# Designing a nanobody against a DUF2384 domain-containing protein

The target is a DUF2384 domain-containing protein from a Solirubrobacterales bacterium.

Target sequence: MTLTEVGQSETTFAGRLAAAALGSGVGLVDLERLLPVSERTLRRWLDGETNPRPRDRERALEVIVVLEELARVFKPEGAAIWLFAPNPAFDFAKPADLLTEGRYLEVIGAIEAMGEGVFV

Starting nanobody, numbered sequentially along the chain: EVQLVESGGGLVQAGESLRLSCAASGSLSKVLGMGWYRQPPGKQREGVAAISIFGRTKYAESVKGRFAISKANAKNTVYLQMNSLRPEDTAVYYCKVRDLVGSYWGQGTQVTVSS

The two are predicted to dock like this:
Amino acid sequence: MTLTEVGQSETTFAGRLAAAALGSGVGLVDLERLLPVSERTLRRWLDGETNPRPRDRERALEVIVVLEELARVFKPEGAAIWLFAPNPAFDFAKPADLLTEGRYLEVIGAIEAMGEGVFV
Amino acid sequence: EVQLVESGGGLVQAGESLRLSCAASGSLSKVLGMGWYRQPPGKQREGVAAISIFGRTKYAESVKGRFAISKANAKNTVYLQMNSLRPEDTAVYYCKVRDLVGSYWGQGTQVTVSS
């Protein structure tokens, strides 16, 4: 905050997506499974060539937030395993399936339940 | 476009209490969590307390049992009740709000605890 004269929300979408993927150990293959867009579209987002359209942007932000929370709780390799494994908390649905359905708050709630709460 | 307004700081004697407030306004998306950080004189900024959208809380060890964080969801407002204040609690206190889009910081409010 005090390090810039401009607000914290000026981080680019591409930069934030890349940082969330790196911090959680999630790769391009995993992102393609989480988002309803092609690998080509994902590469363009990550390269900063295009910004997502409004509906895709909202879904991508939901995934980004989940990846950021997973990075606080898991070592890199663990996040992808957790996302794509059936989970008793979700009646054995995969957390990734909830994300594709837009149910990201339920996923965040489960991550918080495993972790130590939130320093924002 | 998002503003955080902190209030409640000041000068108090050791053992007294203060209550900090932080109201968030502007173009916020879904708020996911809110919290308080502090920067003591000559030291790095450190986390003090946080509360999530689900009501879960976390505290720095140095303040457990003395400080209590709470929120008023309808007003996007977070509070820090600081009891049994010590000179070591002297710092600039900053609120932080996290929403779906990003994180935002307040300008800080000074808390000074004299012995």

All structures and binding outcomes here are computed predictions, with no experiment behind them.

1. What verdict would you give A to I at position 50, in the binder's CDR2? Unfavourable; predicted binding goes down. Alanine already rests against target F119, and isoleucine reaches no new partner. The branched side chain may be an awkward fit, though the contacts do not explain the loss. The starting sequence remains the working design.

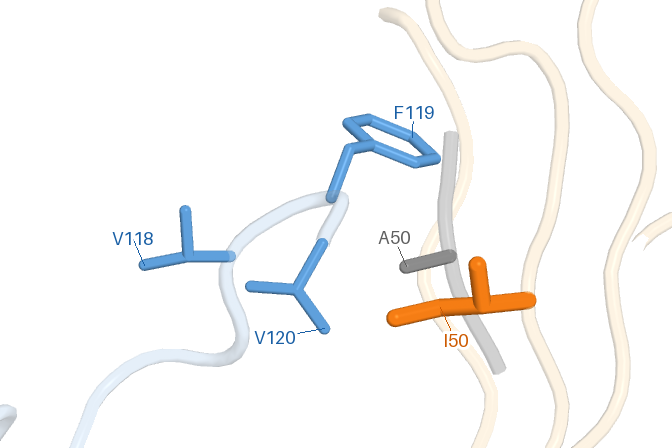
A to I at position 50 beside target V118, F119 and V120, with the old side chain gray, the new one orange and target residues blue. Only one of the repeated predictions is pictured each time, with dashes for its possible hydrogen bonds; the discussion ignores those that don't recur across predictions.

2. Will the target be bound less tightly after M to Y at position 34, F to L at position 54 and V to N at position 101? Yes, less tightly in the prediction. In CDR2, F54 covers target L105, I108, G109 and E112, whereas leucine reaches only L105. Binder Y34 finds no stable partner, and N101 adds a hydrogen bond to target R57. The binder also shifts, so the reduced coverage is only one possible cause.

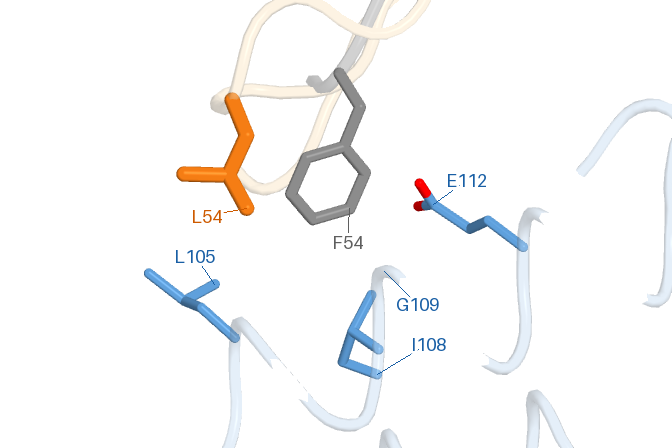
F to L at position 54, with target L105, I108, G109 and E112.

3. True or false: with L to M at position 32, G to T at position 33 and G to L at position 35, the binder holds the target less tightly than the working design does. True, it is predicted to bind less tightly. Methionine trades target V65 for L105, while the two enlarged CDR1 glycine sites gain no firm contact. The added bulk seems to buy little.

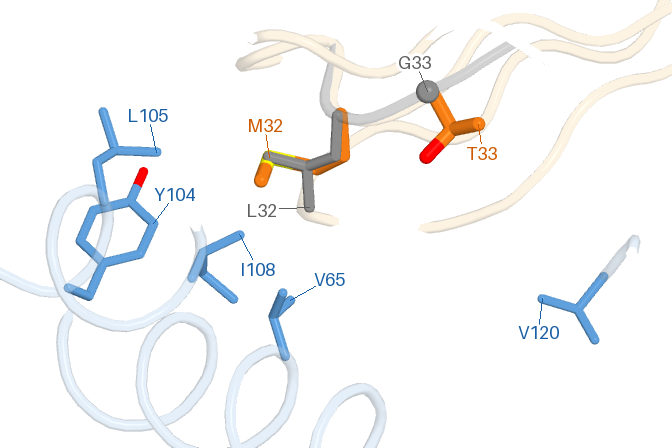
L to M at position 32 and G to T at position 33, with target V65, L105 and V120.

4. How do L to W at position 32 and S to R at position 52 alter the interaction? The modelled interaction is diminished. Tryptophan spreads from target V65 to E69, L105 and I108, and arginine replaces serine's hydrogen bond to target E112 with a salt bridge. But the binder moves, and its F54 loses target I108, G109 and E112. Larger side chains may gain their contacts at a neighbour's expense.

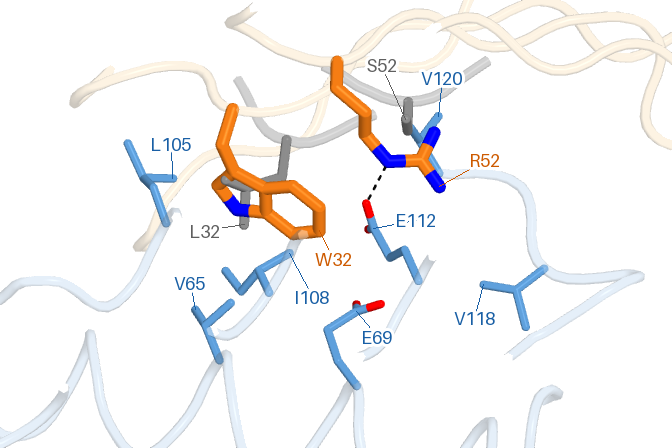
L to W at position 32 and S to R at position 52, with target V65, E69, I108 and E112.

5. How would you characterise the outcome of G to R at position 33 with I to V at position 53? Improved binding is predicted, and this becomes the working design. Glycine only grazes target V120, while arginine forms salt bridges with target E69 and E112 and lies against V118 and V120. Pairing with these acids plausibly outweighs repulsion from nearby target R72. Neither residue at position 53 makes a lasting contact, but the mutations are not tested separately.

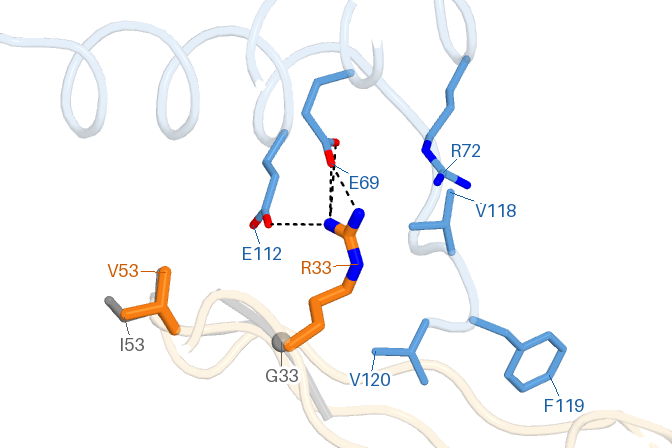
G to R at position 33 and I to V at position 53, with target E69, R72, E112 and V120.

6. Is R to K at position 56 with G to Y at position 102 a neutral change for binding? No, it is predicted to be strongly detrimental. Lysine keeps a hydrogen bond to the backbone of target E112 but loses arginine's packing there. In CDR3, tyrosine gives up glycine's faint contact with target R16. The loop may need glycine's flexibility, although this pair cannot establish that.

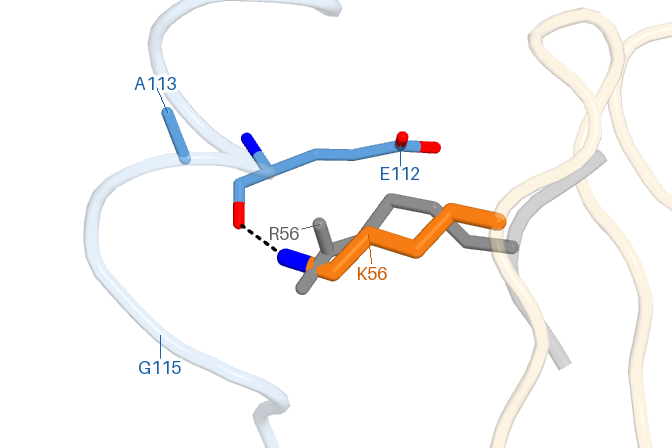
R to K at position 56, with target E112, A113 and G115.

7. What verdict would you give F to H at position 54? Favourable; predicted binding goes up, and the mutation is kept. Histidine preserves the ring's packing against target I108, G109 and E112, and adds hydrogen bonds to E112 and the backbone of target L105. A ring with polar atoms appears to suit this partly polar stretch of helix, even though binder R33 loses its salt bridge to E112.

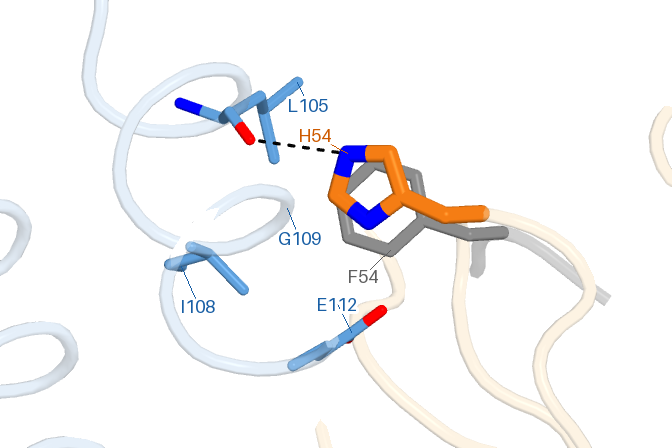
F to H at position 54, with target L105, I108, G109 and E112.

8. Will the target be bound less tightly after R to K at position 56, Y to R at position 59 and D to T at position 99? No, more tightly in the prediction, and all three join the working design. Each new residue merely brushes the target, and position 56 loses its hydrogen bonds to the target backbone. The binder resettles, however: its L32 meets target I108, its R33 regains target E112, and its Y37 packs against target V120. Although some other packing is lost, the benefit may come from this repositioning.

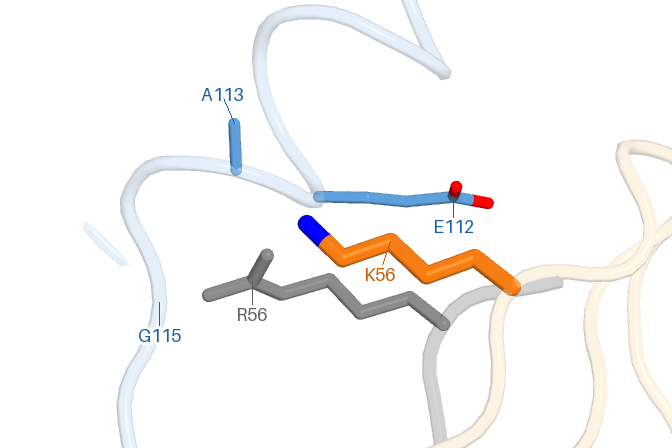
R to K at position 56, shown beside target E112, A113 and G115.

9. True or false: the design with R to N at position 98 binds less tightly than the working design. True, it is predicted to bind far less tightly. This CDR3 arginine forms salt bridges with target E68 and E69 and leans on target V120. Asparagine, short and uncharged, keeps only a glancing contact with V120. The single mutation suggests that these acids call for a long, positive side chain.

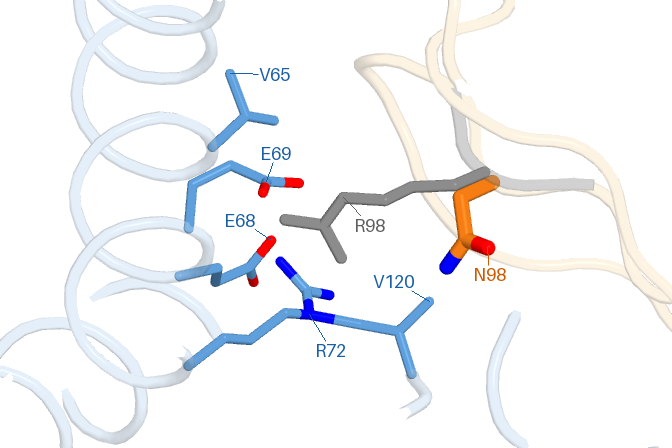
R to N at position 98, with target E68, E69, R72 and V120.

10. How do R to L at position 33, L to I at position 100 and Y to S at position 104 alter the interaction? The computed interaction is greatly diminished. Binder L33 still touches target V120 but cannot replace the salt bridges to target E69 and E112. Binder I100 keeps leucine's partners, while S104 loses tyrosine's contact with target Q8. Lost charge pairing is a likely contributor, though the binder also shifts.

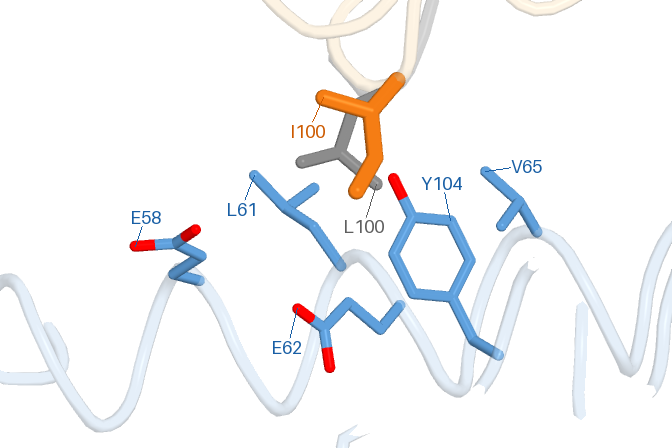
L to I at position 100, with target L61, E62, V65 and Y104.

11. How would you characterise the outcome of R to Y at position 59? Impaired binding is predicted. This reversal shows that R59 contributes to the working design, although arginine only skims target V118, as tyrosine does F119. With tyrosine, binder L32 loses target I108, and binder R33 and K58 lose their bonds to target E112, despite new packing elsewhere. The effect is probably indirect.

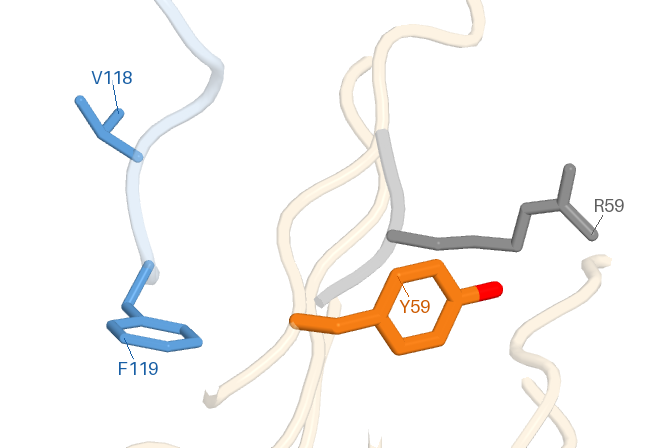
R to Y at position 59, with target V118 and F119.

12. Is K to L at position 30, in CDR1, a neutral change for binding? No, it is highly detrimental in the prediction. Lysine lightly touches target Y104 and L105. Leucine settles against L105, while binder L32 loses target I108. That exchange does not readily explain so large a drop, but it warns against assuming that a new hydrophobic contact helps.

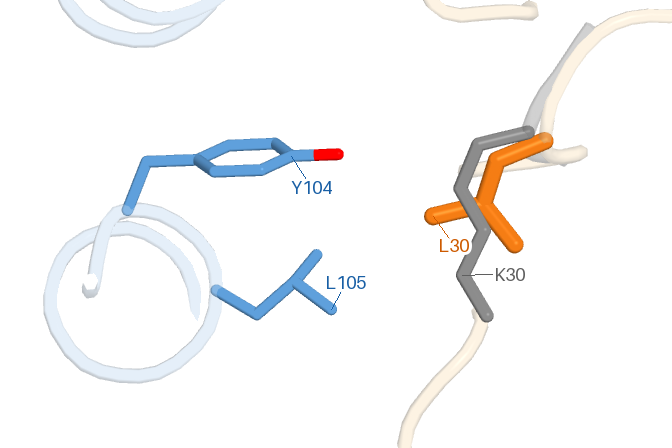
K to L at position 30, with target Y104 and L105.

13. What verdict would you give R to K at position 33, A to L at position 50 and S to T at position 103? Unfavourable; predicted binding goes down. Lysine keeps the salt bridge to target E69 but loses E112, V120 and the F119 backbone. Binder L50 gains packing with target F119, and T103 has no lasting contact. Charge alone may not replace arginine's longer reach and its ability to bond in several directions.

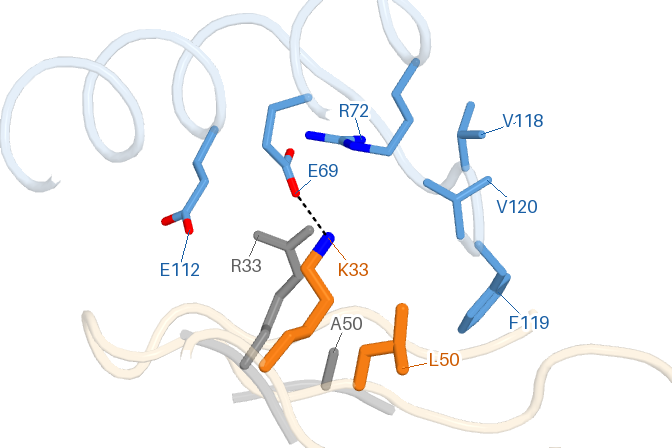
R to K at position 33 and A to L at position 50, with target E69, E112, F119 and V120.

14. Will the target be bound less tightly after R to V at position 33, S to D at position 52 and L to Y at position 100? Yes, far less tightly in the prediction. The binder cannot be placed reliably, so only the old contacts offer clues. Valine removes a charge that pairs with target E69 and E112, aspartate could repel E112, and tyrosine may crowd leucine's site around target L61 and V65.

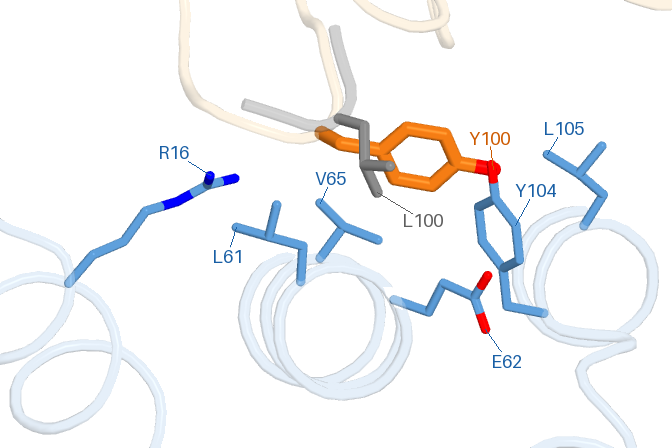
L to Y at position 100, overlaid on the working design's pose, with target R16, L61, V65 and Y104.

15. True or false: the design with R to G at position 33 and S to T at position 103 binds less tightly than the working design. True, weaker binding is predicted. Glycine gives up the salt bridges to target E69 and E112 and the hydrogen bond to the target F119 backbone. Position 103 loses only a faint contact with target Q8, so the missing arginine is the likelier cause.

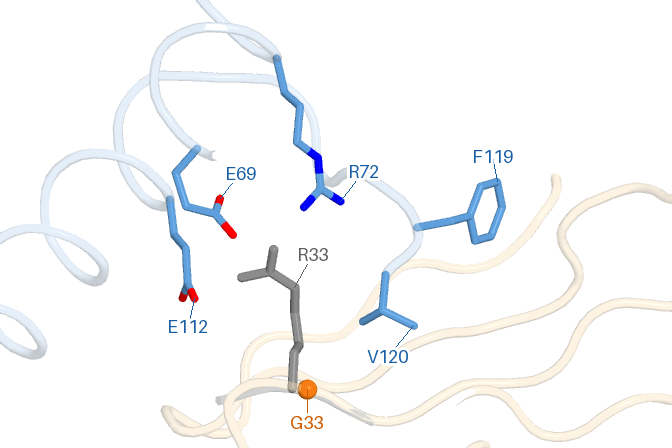
R to G at position 33, with target E69, E112, F119 and V120.

16. How do S to Y at position 52 and Y to W at position 104 alter the interaction? The modelled interaction is sharply diminished. Binder Y52 presses against target E112 without serine's hydrogen bond, and binder R33 loses its salt bridge to that same acid. Binder W104 also lets go of target Q8. Bulk at position 52 may disturb the bonds around E112, though either mutation could contribute.

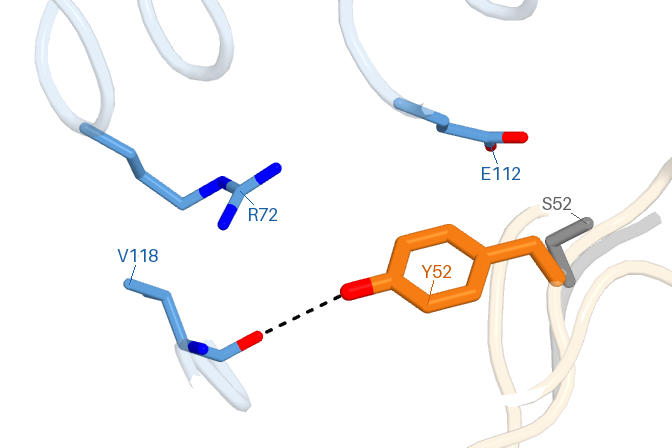
S to Y at position 52, with target R72, E112 and V118.

17. How would you characterise the outcome of V to I at position 53, R to S at position 59 and L to F at position 100? Impaired binding is predicted. Positions 53 and 59 stay at the fringe of the interface, while F100 keeps target E62, V65 and Y104 but loses L61. As the binder shifts, its K30 gains a salt bridge to target E58, and its R33 and K58 lose bonds to target E112. Both the ring's fit and the removal of R59 may matter.

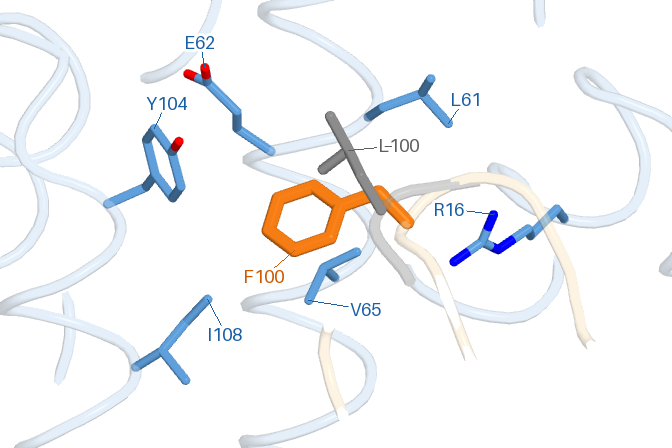
L to F at position 100, with target L61, E62, V65 and Y104.

18. Is R to P at position 33 with G to R at position 102 a neutral change for binding? No, it is predicted to be severely detrimental, and no dependable arrangement of the complex emerges. Proline cannot supply arginine's salt bridges and may distort CDR1. Binder G102 sits near target R16, so arginine there could bring repulsion or loop strain. Both explanations are inferred from the working design.

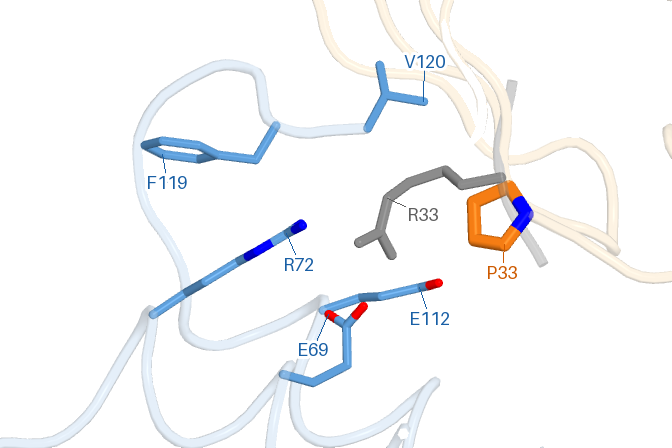
R to P at position 33, overlaid on the working design's pose, with target E69, R72, E112 and V120.

The best overall is design 8, predicted to bind far better than the start and modelled with a confident interface. It carries G to R at position 33, I to V at position 53, F to H at position 54, R to K at position 56, Y to R at position 59 and D to T at position 99.

Final sequence: EVQLVESGGGLVQAGESLRLSCAASGSLSKVLRMGWYRQPPGKQREGVAAISVHGKTKRAESVKGRFAISKANAKNTVYLQMNSLRPEDTAVYYCKVRTLVGSYWGQGTQVTVSS

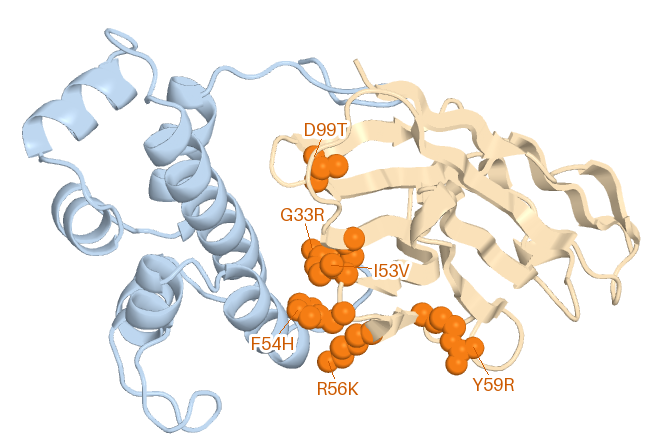
The final complex, with the target pale blue, the binder pale orange and side chains that differ from the start as orange spheres.

The predictions favour a binder that meets this target's acids with arginines: R33 for target E69 and E112, and R98 for target E68 and E69. In CDR2 they favour a small hydrogen-bonding serine at position 52, facing target E112, and histidine at position 54, bonding to the target L105 backbone. Binder R59 appears to help indirectly.

Around these, the favoured design keeps medium-sized hydrophobic residues, with L32 against target V65 and I108 and L100 against target L61, V65 and Y104. Binder Y37 and K96 hold the target's terminal V120, binder K58 bonds to the backbone of target E112 and G115, and the binder backbone at positions 100 and 101 bonds to target R16.

The predictions argue against replacing R33 or R98, and against leucine at position 30 or isoleucine at position 50. Designs with bulkier residues at positions 32, 52, 100 or 102 also fare worse, though always alongside other mutations. Extra packing is seldom predicted to pay when it costs the polar bonds around target E69 and E112.